The target was a bacterial GP-PDE domain-containing protein: MLPSGRFPVMVVAHRGFSGSAPENTMIAFKKGMEAGSDMIELDVRLSKDGEVAVIHDESLERTTSGKGRVIDLTLDELKKLDAGSKFHSSFSGERIPALREVLQLTYGQILVNIELKKGDYGRWTIFDLADRALREVEKVGMVDRVLFSSFDPSVLERLVKVNARIPVAYLYNKPWNFPREVTEGRPFLTLNCRKTVLTRENISRAHQEGIRIGVYTLNTEEEMERFIDLKVDAIITDYPDRLIKILKKKY

The starting binder was a nanobody, numbered sequentially along its chain: EVQLVESGGGLVQPGGSLRLSCAASGFSLSSYYIIGWVRRAPGKGEELVARIIVLIGYTSYADSVKGRFTISADISKNTAYLQMNSLRVEDTAVYYCARFRALFFFWDAYVDYWGQGTLVTVSS

Folding the sequences together gives this model.
């Protein structure tokens, strides 16, 4: 028997430990690891010069000192922005990471879920994003430690065609009853679903077909306990510490 | 109840061929489950030999067997097969059919059901 995880539910730190540190920053990822998460989740986009930056929004204003769109700045320009102060002044000086920096930080330590964001990439495409993100993963030697996720099923199909060993998770937020309504014959072994569309019935149906279910985003203990009881395979949370505390008491 | 029943092992000369069968019951191979073959040679750990997701037609192989082994399935018989050609002495092992339950980052690291194993001996 190959090794199994500590709990029947994987603990996924959403954009790092984003309840306690600025999302998608090196400090949030460090705190996510220190909390004992099984996996960190992060969001990637392309810069003007085609580098892979770790940031959720198409625009810069919500999480950084910058204005405008990620695609309009080079990686060097993006890295000059403050990505911590809007969360709290004690995090002043946190930066938008390059994906390679997060991969180097996490190598040998934790699993990584890389979300490929839909959006306007100017002269680039989401396929360019995927190809470049995968290249960074390969350079660090982390192919066996990463999972790619996206709301765009075509980019996930491309990744699996490039290397069938690459795990993917299809992000989905519409109501569904049967998993084949969602997968449509695509090679998606994992569906990461918004909490509002999951039921005991559709989780059970997915399991009967060999599909894993992750749920996002659960931040309260009540929600976490509910979805543990519904037998989801992973919980994506801003508060991995809360989830780990619950799981340690149960198991 | 999920069961995996292997057959087709035996003694074969180097350069020969053998076909292993894995009859599945308790679930359909027309699904998203991963079915595969794991082998254990004397004094060695487990080696993942081949995997298939029958519903979508994806296959993968260990580097040591690429070009020589072919995994396939017959949905009407709910049976997976491993065709082993150009066999070598180092292919000698107990071969297990397995159903895999992928965790996010360990998708080939967790077997949730094992077959009984079938011995393949490759010798002169």
């Amino acid at each position: 028997m190959l090794p199994s995880g500590r709990f029947p539910v994987m603990v996924v730190a959403h954009r790092g430990f984003s309840g306690s540190a600025p999302e998608n920053t090196m400090i949030a990822f460090k705190k996510g690891m220190e909390a004992g998460s099984d996996m960190i989740e992060l969001d990637v986009r392309l810069s003007k010069d085609g580098e892979v930056a770790v940031i959720h929004d198409e625009s810069l204003e919500r999480t950084t000192s910058g204005k405008g769109r990620v695609i309009d700045l080079t990686l060097d320009e993006l890295k000059k922005l403050d990505a911590g102060s809007k969360f709290h002044s004690s995090f002043s000086g946190e930066r938008i990471p390059a994906l390679r920096e997060v991969l180097q930080l996490t190598y040998g330590q934790i699993l990584v879920n890389i979300e490929l964001k839909k959006g306007d990439y100017g002269r680039w495409t989401i396929f360019d994003l995927a190809d470049r993100a995968l290249r960074e993963v390969e350079k660090v030697g982390m192919v066996d430690r990463v999972l790619f996720s996206s709301f765009d099923p075509s980019v996930l199909e491309r990744l699996v065609k490039v290397n069938a060993r690459i795990p993917v998770a299809y992000l989905y937020n519409k109501p569904w009853n049967f998993p084949r309504e969602v997968t449509e014959g695509r090679p998606f072994l994992t569906l990461n679903c918004r909490k509002t569309v999951l039921t005991r019935e559709n989780i059970s149906r997915a399991h009967q077909e060999g599909i894993r279910i992750g749920v996002y985003t659960l931040n309260t203990e009540e929600e976490m306990e509910r979805f543990i009881d519904l037998k989801v395979d992973a919980i994506i949370t801003d508060y991995p510490d809360r989830l780990i505390k619950i799981l340690k008491k149960k198991y | 109840e999920v069961q995996l029943v292997e057959s087709g092992g035996g003694l074969v000369q180097p350069g020969g061929s053998l076909r292993l069968s894995c009859a599945a019951s308790g679930f359909s191979l027309s699904s998203y489950y991963i079915i595969g073959w794991v082998r254990r040679a004397p004094g060695k750990g487990e080696e993942l030999v081949a995997r298939i997701i029958v519903l979508i037609g994806y296959t993968s192989y260990a580097d040591s067997v690429k070009g020589r082994f072919t995994i396939s399935a017959d949905i009407s018989k709910n049976t997976a097969y491993l065709q082993m050609n150009s066999l070598r002495v180092e292919d000698t092992a107990v071969y297990y059919c397995a159903r895999f339950r992928a965790l996010f980052f360990f998708w080939d690291a967790y077997v949730d059901y094992w077959g009984q194993g079938t011995l393949v001996t490759v010798s002169s």

All structures and binding effects described here were computed, not measured.

The first design carried Y33F in CDR1. The binder's Y33 lay against the target's Q208, E209 and G210 and hydrogen-bonded to the backbone of H207. Per the model, Y33F probably raised affinity, and this design became the template. The phenylalanine lost the H207 bond but kept the packing and a main-chain bond to E209, suggesting that the ring mattered more than its hydroxyl.

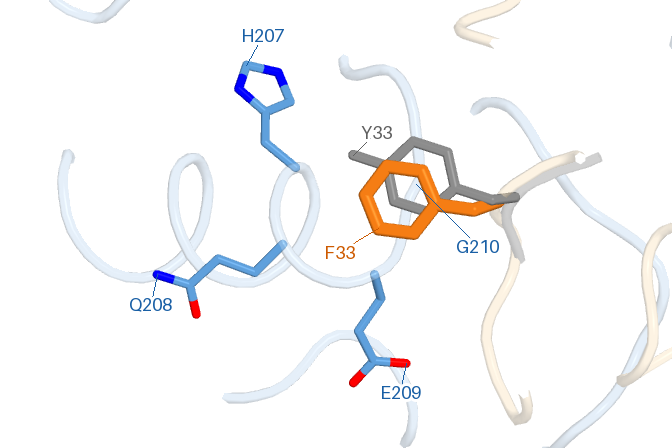
Y33F, with the old side chain gray, the new one orange, and target residues H207, Q208, E209 and G210 blue. Here and below, any dashes link polar atoms that lie close in one sampled model; only those that persist from model to model count as bonds in the text.

F105V shortened a CDR3 residue that touched the target's L111, R145, V146 and P167. Following this mutation, the target was predicted to be bound about as well as by the template, which was kept. The pose shifted, leaving valine against the target's P3. New contacts made by the binder's I34, I56 and Y58 may have offset the missing ring.

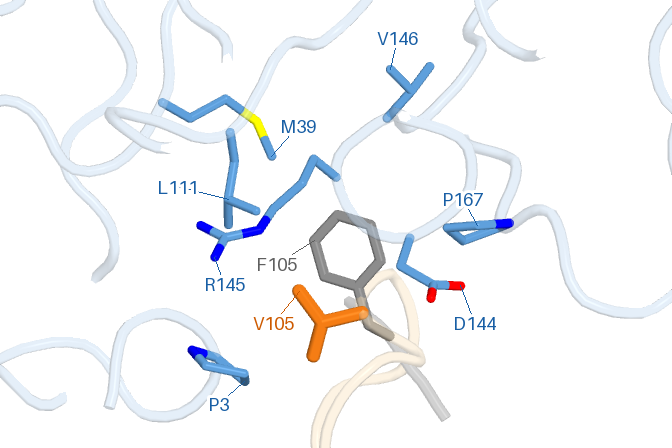
F105V, with target residues P3, L111, R145, V146 and P167.

In CDR2, I56V trimmed a side chain resting on the target's P187. If tested, it was expected to come out level with the template, and it was not carried forward. Valine still reached P187, so the extra methyl group seemed dispensable.

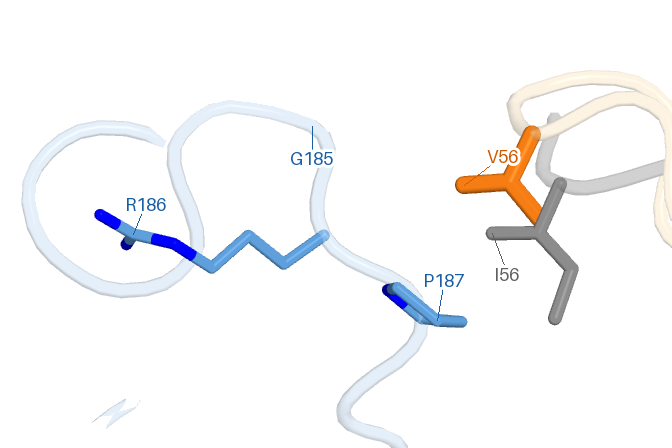
I56V beside target residues G185, R186 and P187.

Y58M replaced a CDR2 tyrosine that leaned on the target's A164. By the model's estimate, affinity probably did not change, and the template stood. Methionine met the same alanine, a small nonpolar contact that apparently needed no ring.

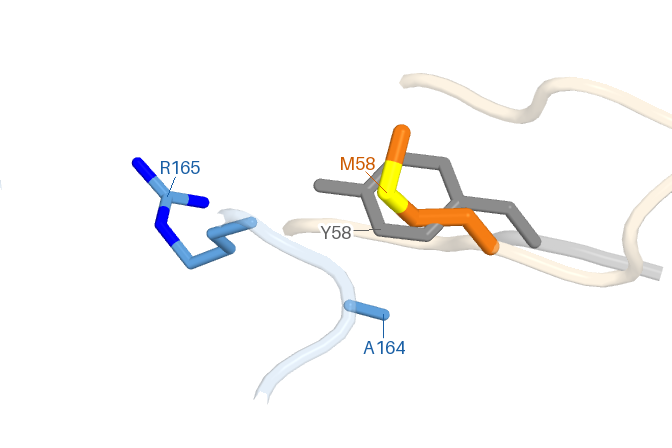
Y58M near target residues A164 and R165.

F105N put a polar amide where the binder's phenylalanine met the target's L111, R145, V146 and P167. With this mutation, predicted binding matched that of the template, which retained F105. Asparagine kept only the P167 contact, and the contacts did not explain why losing the others cost so little.

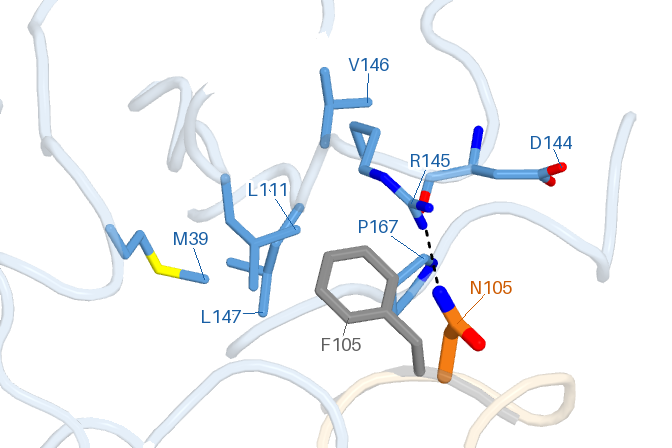
F105N, with target residues L111, R145, V146 and P167.

R101W removed a CDR3 arginine that formed a salt bridge with the target's D233 but also pressed against its positively charged R212. In a test, this design would be expected to tie with the template, so R101 stayed. Tryptophan lay against R212, and relief of the repulsion may have balanced the lost salt bridge.

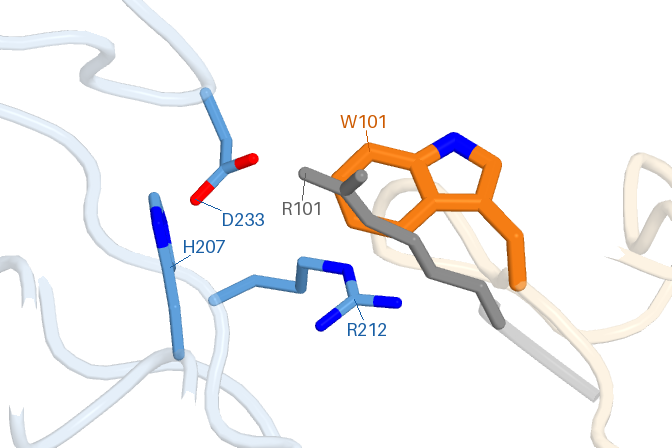
R101W among target residues H207, R212 and D233.

W107S cut back a CDR3 tryptophan that rested on the target's D144. The model indicated that affinity was probably unaltered, and the template was kept. Serine only grazed the target's D144 and R165, implying that the large ring had contributed little in this template.

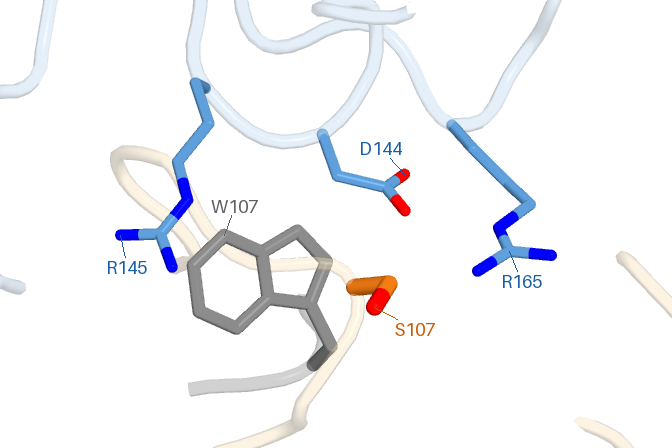
W107S beside target residues D144, R145 and R165.

A102V enlarged a CDR3 residue that scarcely reached the target's R212. Afterward, the target was predicted to be held as firmly as by the template, and the mutation was set aside. Valine hydrogen-bonded to R212 through its backbone, while its added bulk appeared to find no use.

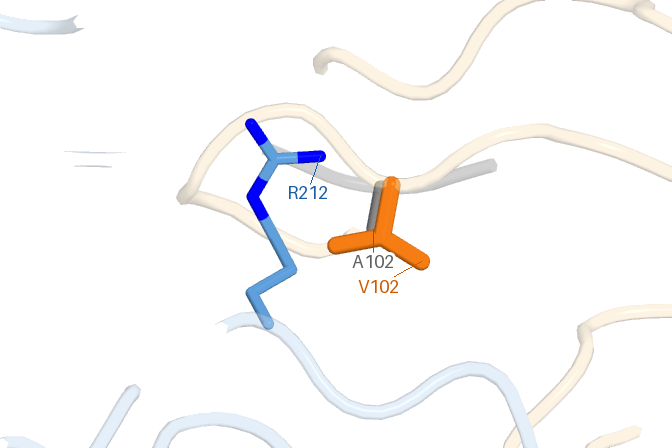
A102V next to target residue R212.

F33A removed the binder's ring from the target's Q208, E209 and G210. If tested, this design was expected to fall far behind the template, which kept F33. The model could not place the binder reliably, so no new contacts could be read. Since tyrosine and phenylalanine had both covered this patch, a broad ring probably helped to anchor CDR1.

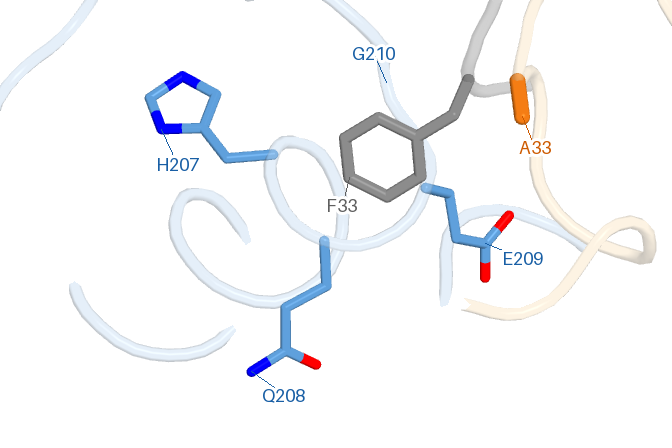
F33A, with target residues H207, Q208, E209 and G210.

L103D introduced an acid in CDR3, where leucine had brushed the target's T190 and R212. Per the model, it probably left affinity where it was, and the template did not change. Aspartate made only marginal contact with R212, apparently too little to profit from the opposite charge.

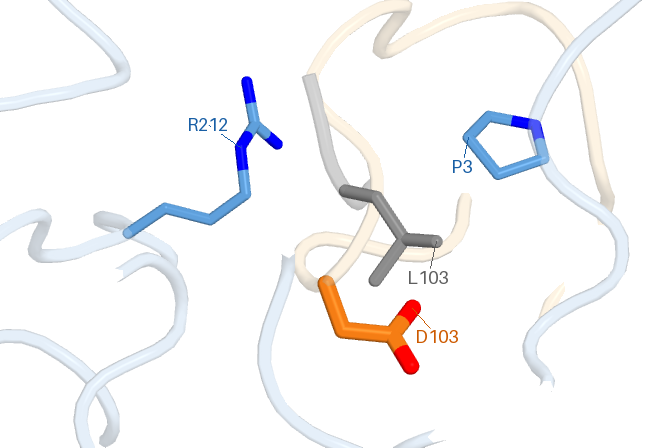
L103D near target residues P3 and R212.

R101S placed a small, neutral residue where the binder's arginine had met the target's R212 and D233. Following this mutation, modelled binding was on a par with the template, which remained in use. Serine hardly reached R212. As with tryptophan, removing an attraction and a repulsion together may have left no net effect.

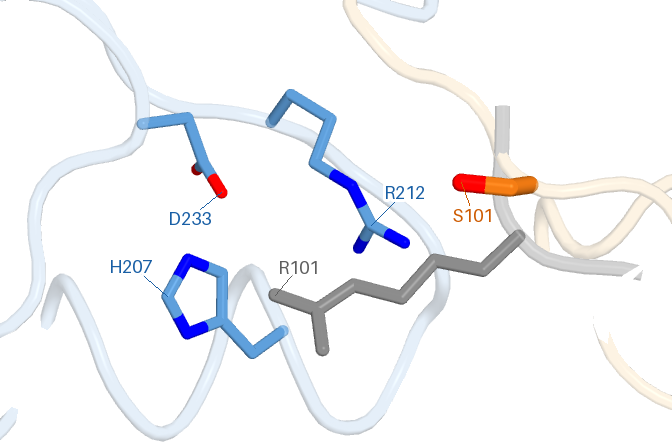
R101S among target residues H207, R212 and D233.

Y32W enlarged a CDR1 tyrosine that touched the target's T183, F188, L189, G210 and I211 and hydrogen-bonded to T183 and the R186 backbone. Put to a test, it was expected to finish even with the template, and it was not adopted. Tryptophan gave up T183, reached P187 and bonded to the F188 backbone instead, seemingly an equal trade. The main-chain bond to the target's E209 persisted.

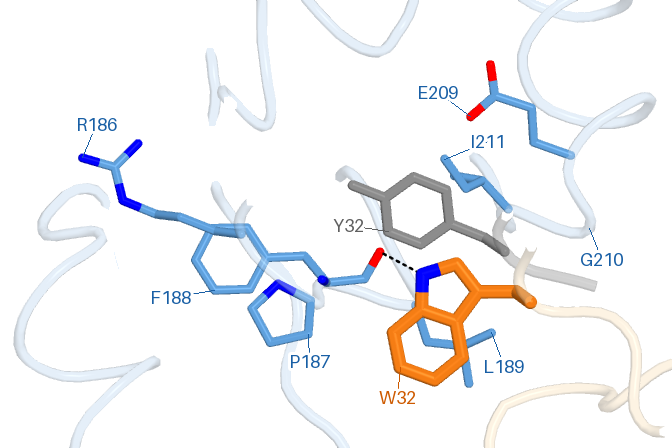
Y32W, with target residues R186 to L189 and E209 to I211.

W107E put a carboxylate in place of the binder's ring beside the target's D144. According to the model, affinity probably stayed the same, and so did the template. Glutamate formed a salt bridge with the target's R165, which perhaps only repaid the cost of taking both charges partly out of water.

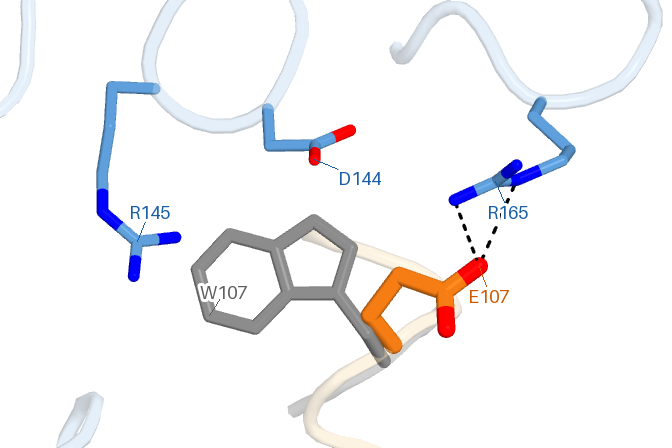
W107E beside target residues D144, R145 and R165.

L103G deleted the binder side chain that had skimmed the target's T190 and R212. Following this mutation, the target was predicted to be bound better, and the design became the new template. Glycine itself made little contact, but the neighboring F104 gained the target's R212 and D233 while leaving M39, and the binder's W107 reached the target's L111. Because aspartate had brought no gain, glycine's backbone freedom was a likelier cause than the mere loss of leucine.

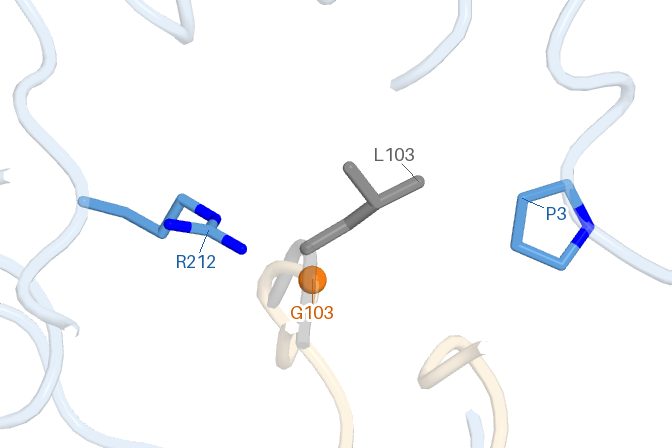
L103G near target residues P3 and R212.

Y32G stripped away the CDR1 ring that lay against the target's T183, F188, L189, G210 and I211. If tested, it was expected to come out far ahead of the template, which it replaced. Glycine kept only the main-chain bond to the target's E209. In CDR2, however, L55 left the target's R180 for P187 and L189, and I56 reached the target's V160. The like-charge encounter between the binder's R101 and the target's R212 also disappeared. A bulky residue at 32, whether tyrosine or tryptophan, may have prevented this fit despite its own extensive contacts.

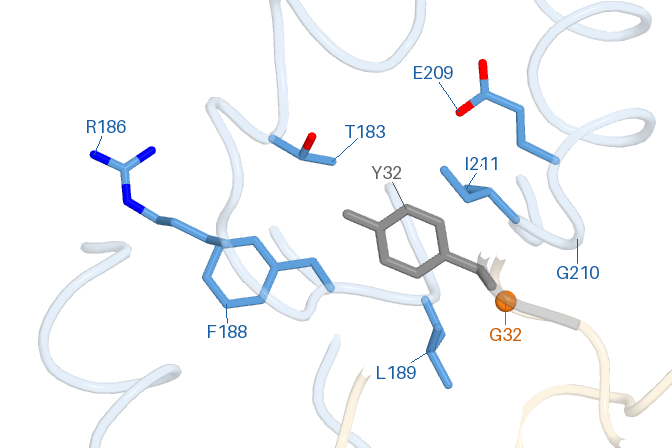
Y32G, with target residues T183, F188, L189, E209, G210 and I211.

F104K brought a positive charge to a CDR3 position nestled among the target's M10, L147, T190, R212, D233 and A234. Per the model, it probably lowered affinity sharply, and the template kept F104. Lysine retained only M10, and the binder's W107 lost its hold on the target's L111 and D144. A flexible, charged chain likely suited this partly hydrophobic site poorly, especially beside R212.

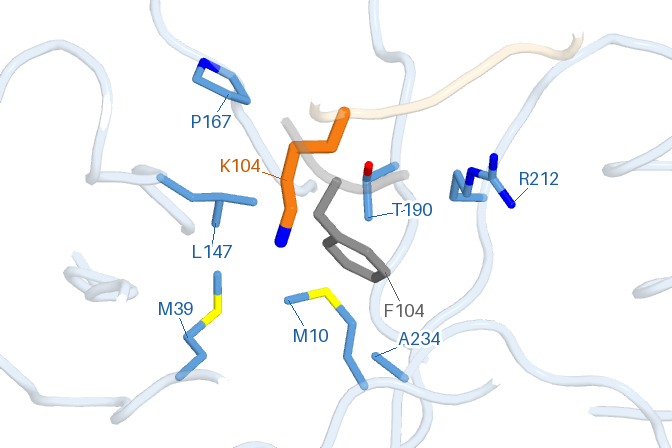
F104K among target residues M10, L147, T190, R212 and A234.

I53L moved the branch point of a CDR2 side chain lying on the target's L189. With this mutation, the target was predicted to be bound about as well as by the template, which was retained. Leucine also met L189, so either aliphatic shape seemed to serve.

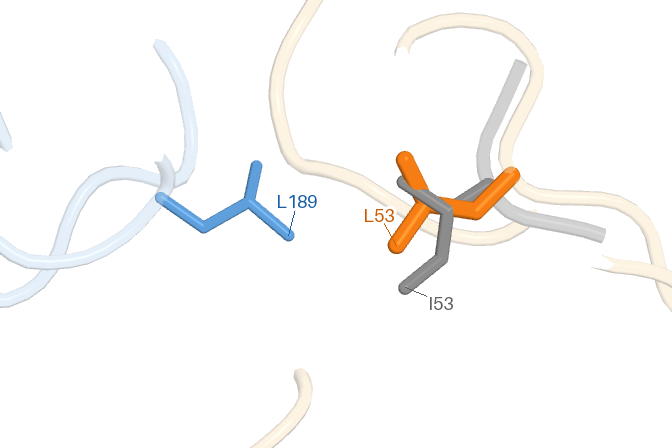
I53L next to target residue L189.

The best design combined Y33F, L103G and Y32G and was predicted to bind far better than the starting nanobody: EVQLVESGGGLVQPGGSLRLSCAASGFSLSSGFIIGWVRRAPGKGEELVARIIVLIGYTSYADSVKGRFTISADISKNTAYLQMNSLRVEDTAVYYCARFRAGFFFWDAYVDYWGQGTLVTVSS

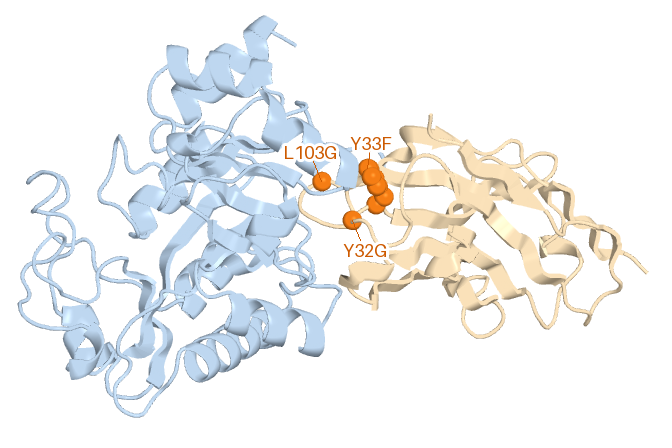
The final complex, with the target pale blue, the binder pale orange and the side chains that differ from the start as orange spheres.

Against this target, the predictions favored two aromatic anchors on the binder: F33 against the target's Q208, E209 and G210, and F104 in the site lined by the target's M10, L147, T190 and A234. Each was best preceded by glycine, at 32 and 103, and in the final model these glycines bonded through their backbones to the target's E209 and R212, respectively. Aliphatic residues at binder positions 53, 55 and 56 covered the target's nonpolar surface around P187 and L189.

Binder positions 58, 101, 102, 105 and 107 tolerated the replacements tried, even where, as at 105, the original side chain made broad contact, and a new salt bridge from 107 brought no predicted gain. What the predictions disfavored was shrinking 33 to alanine, putting a charged residue such as lysine at 104, or keeping a bulky ring at 32.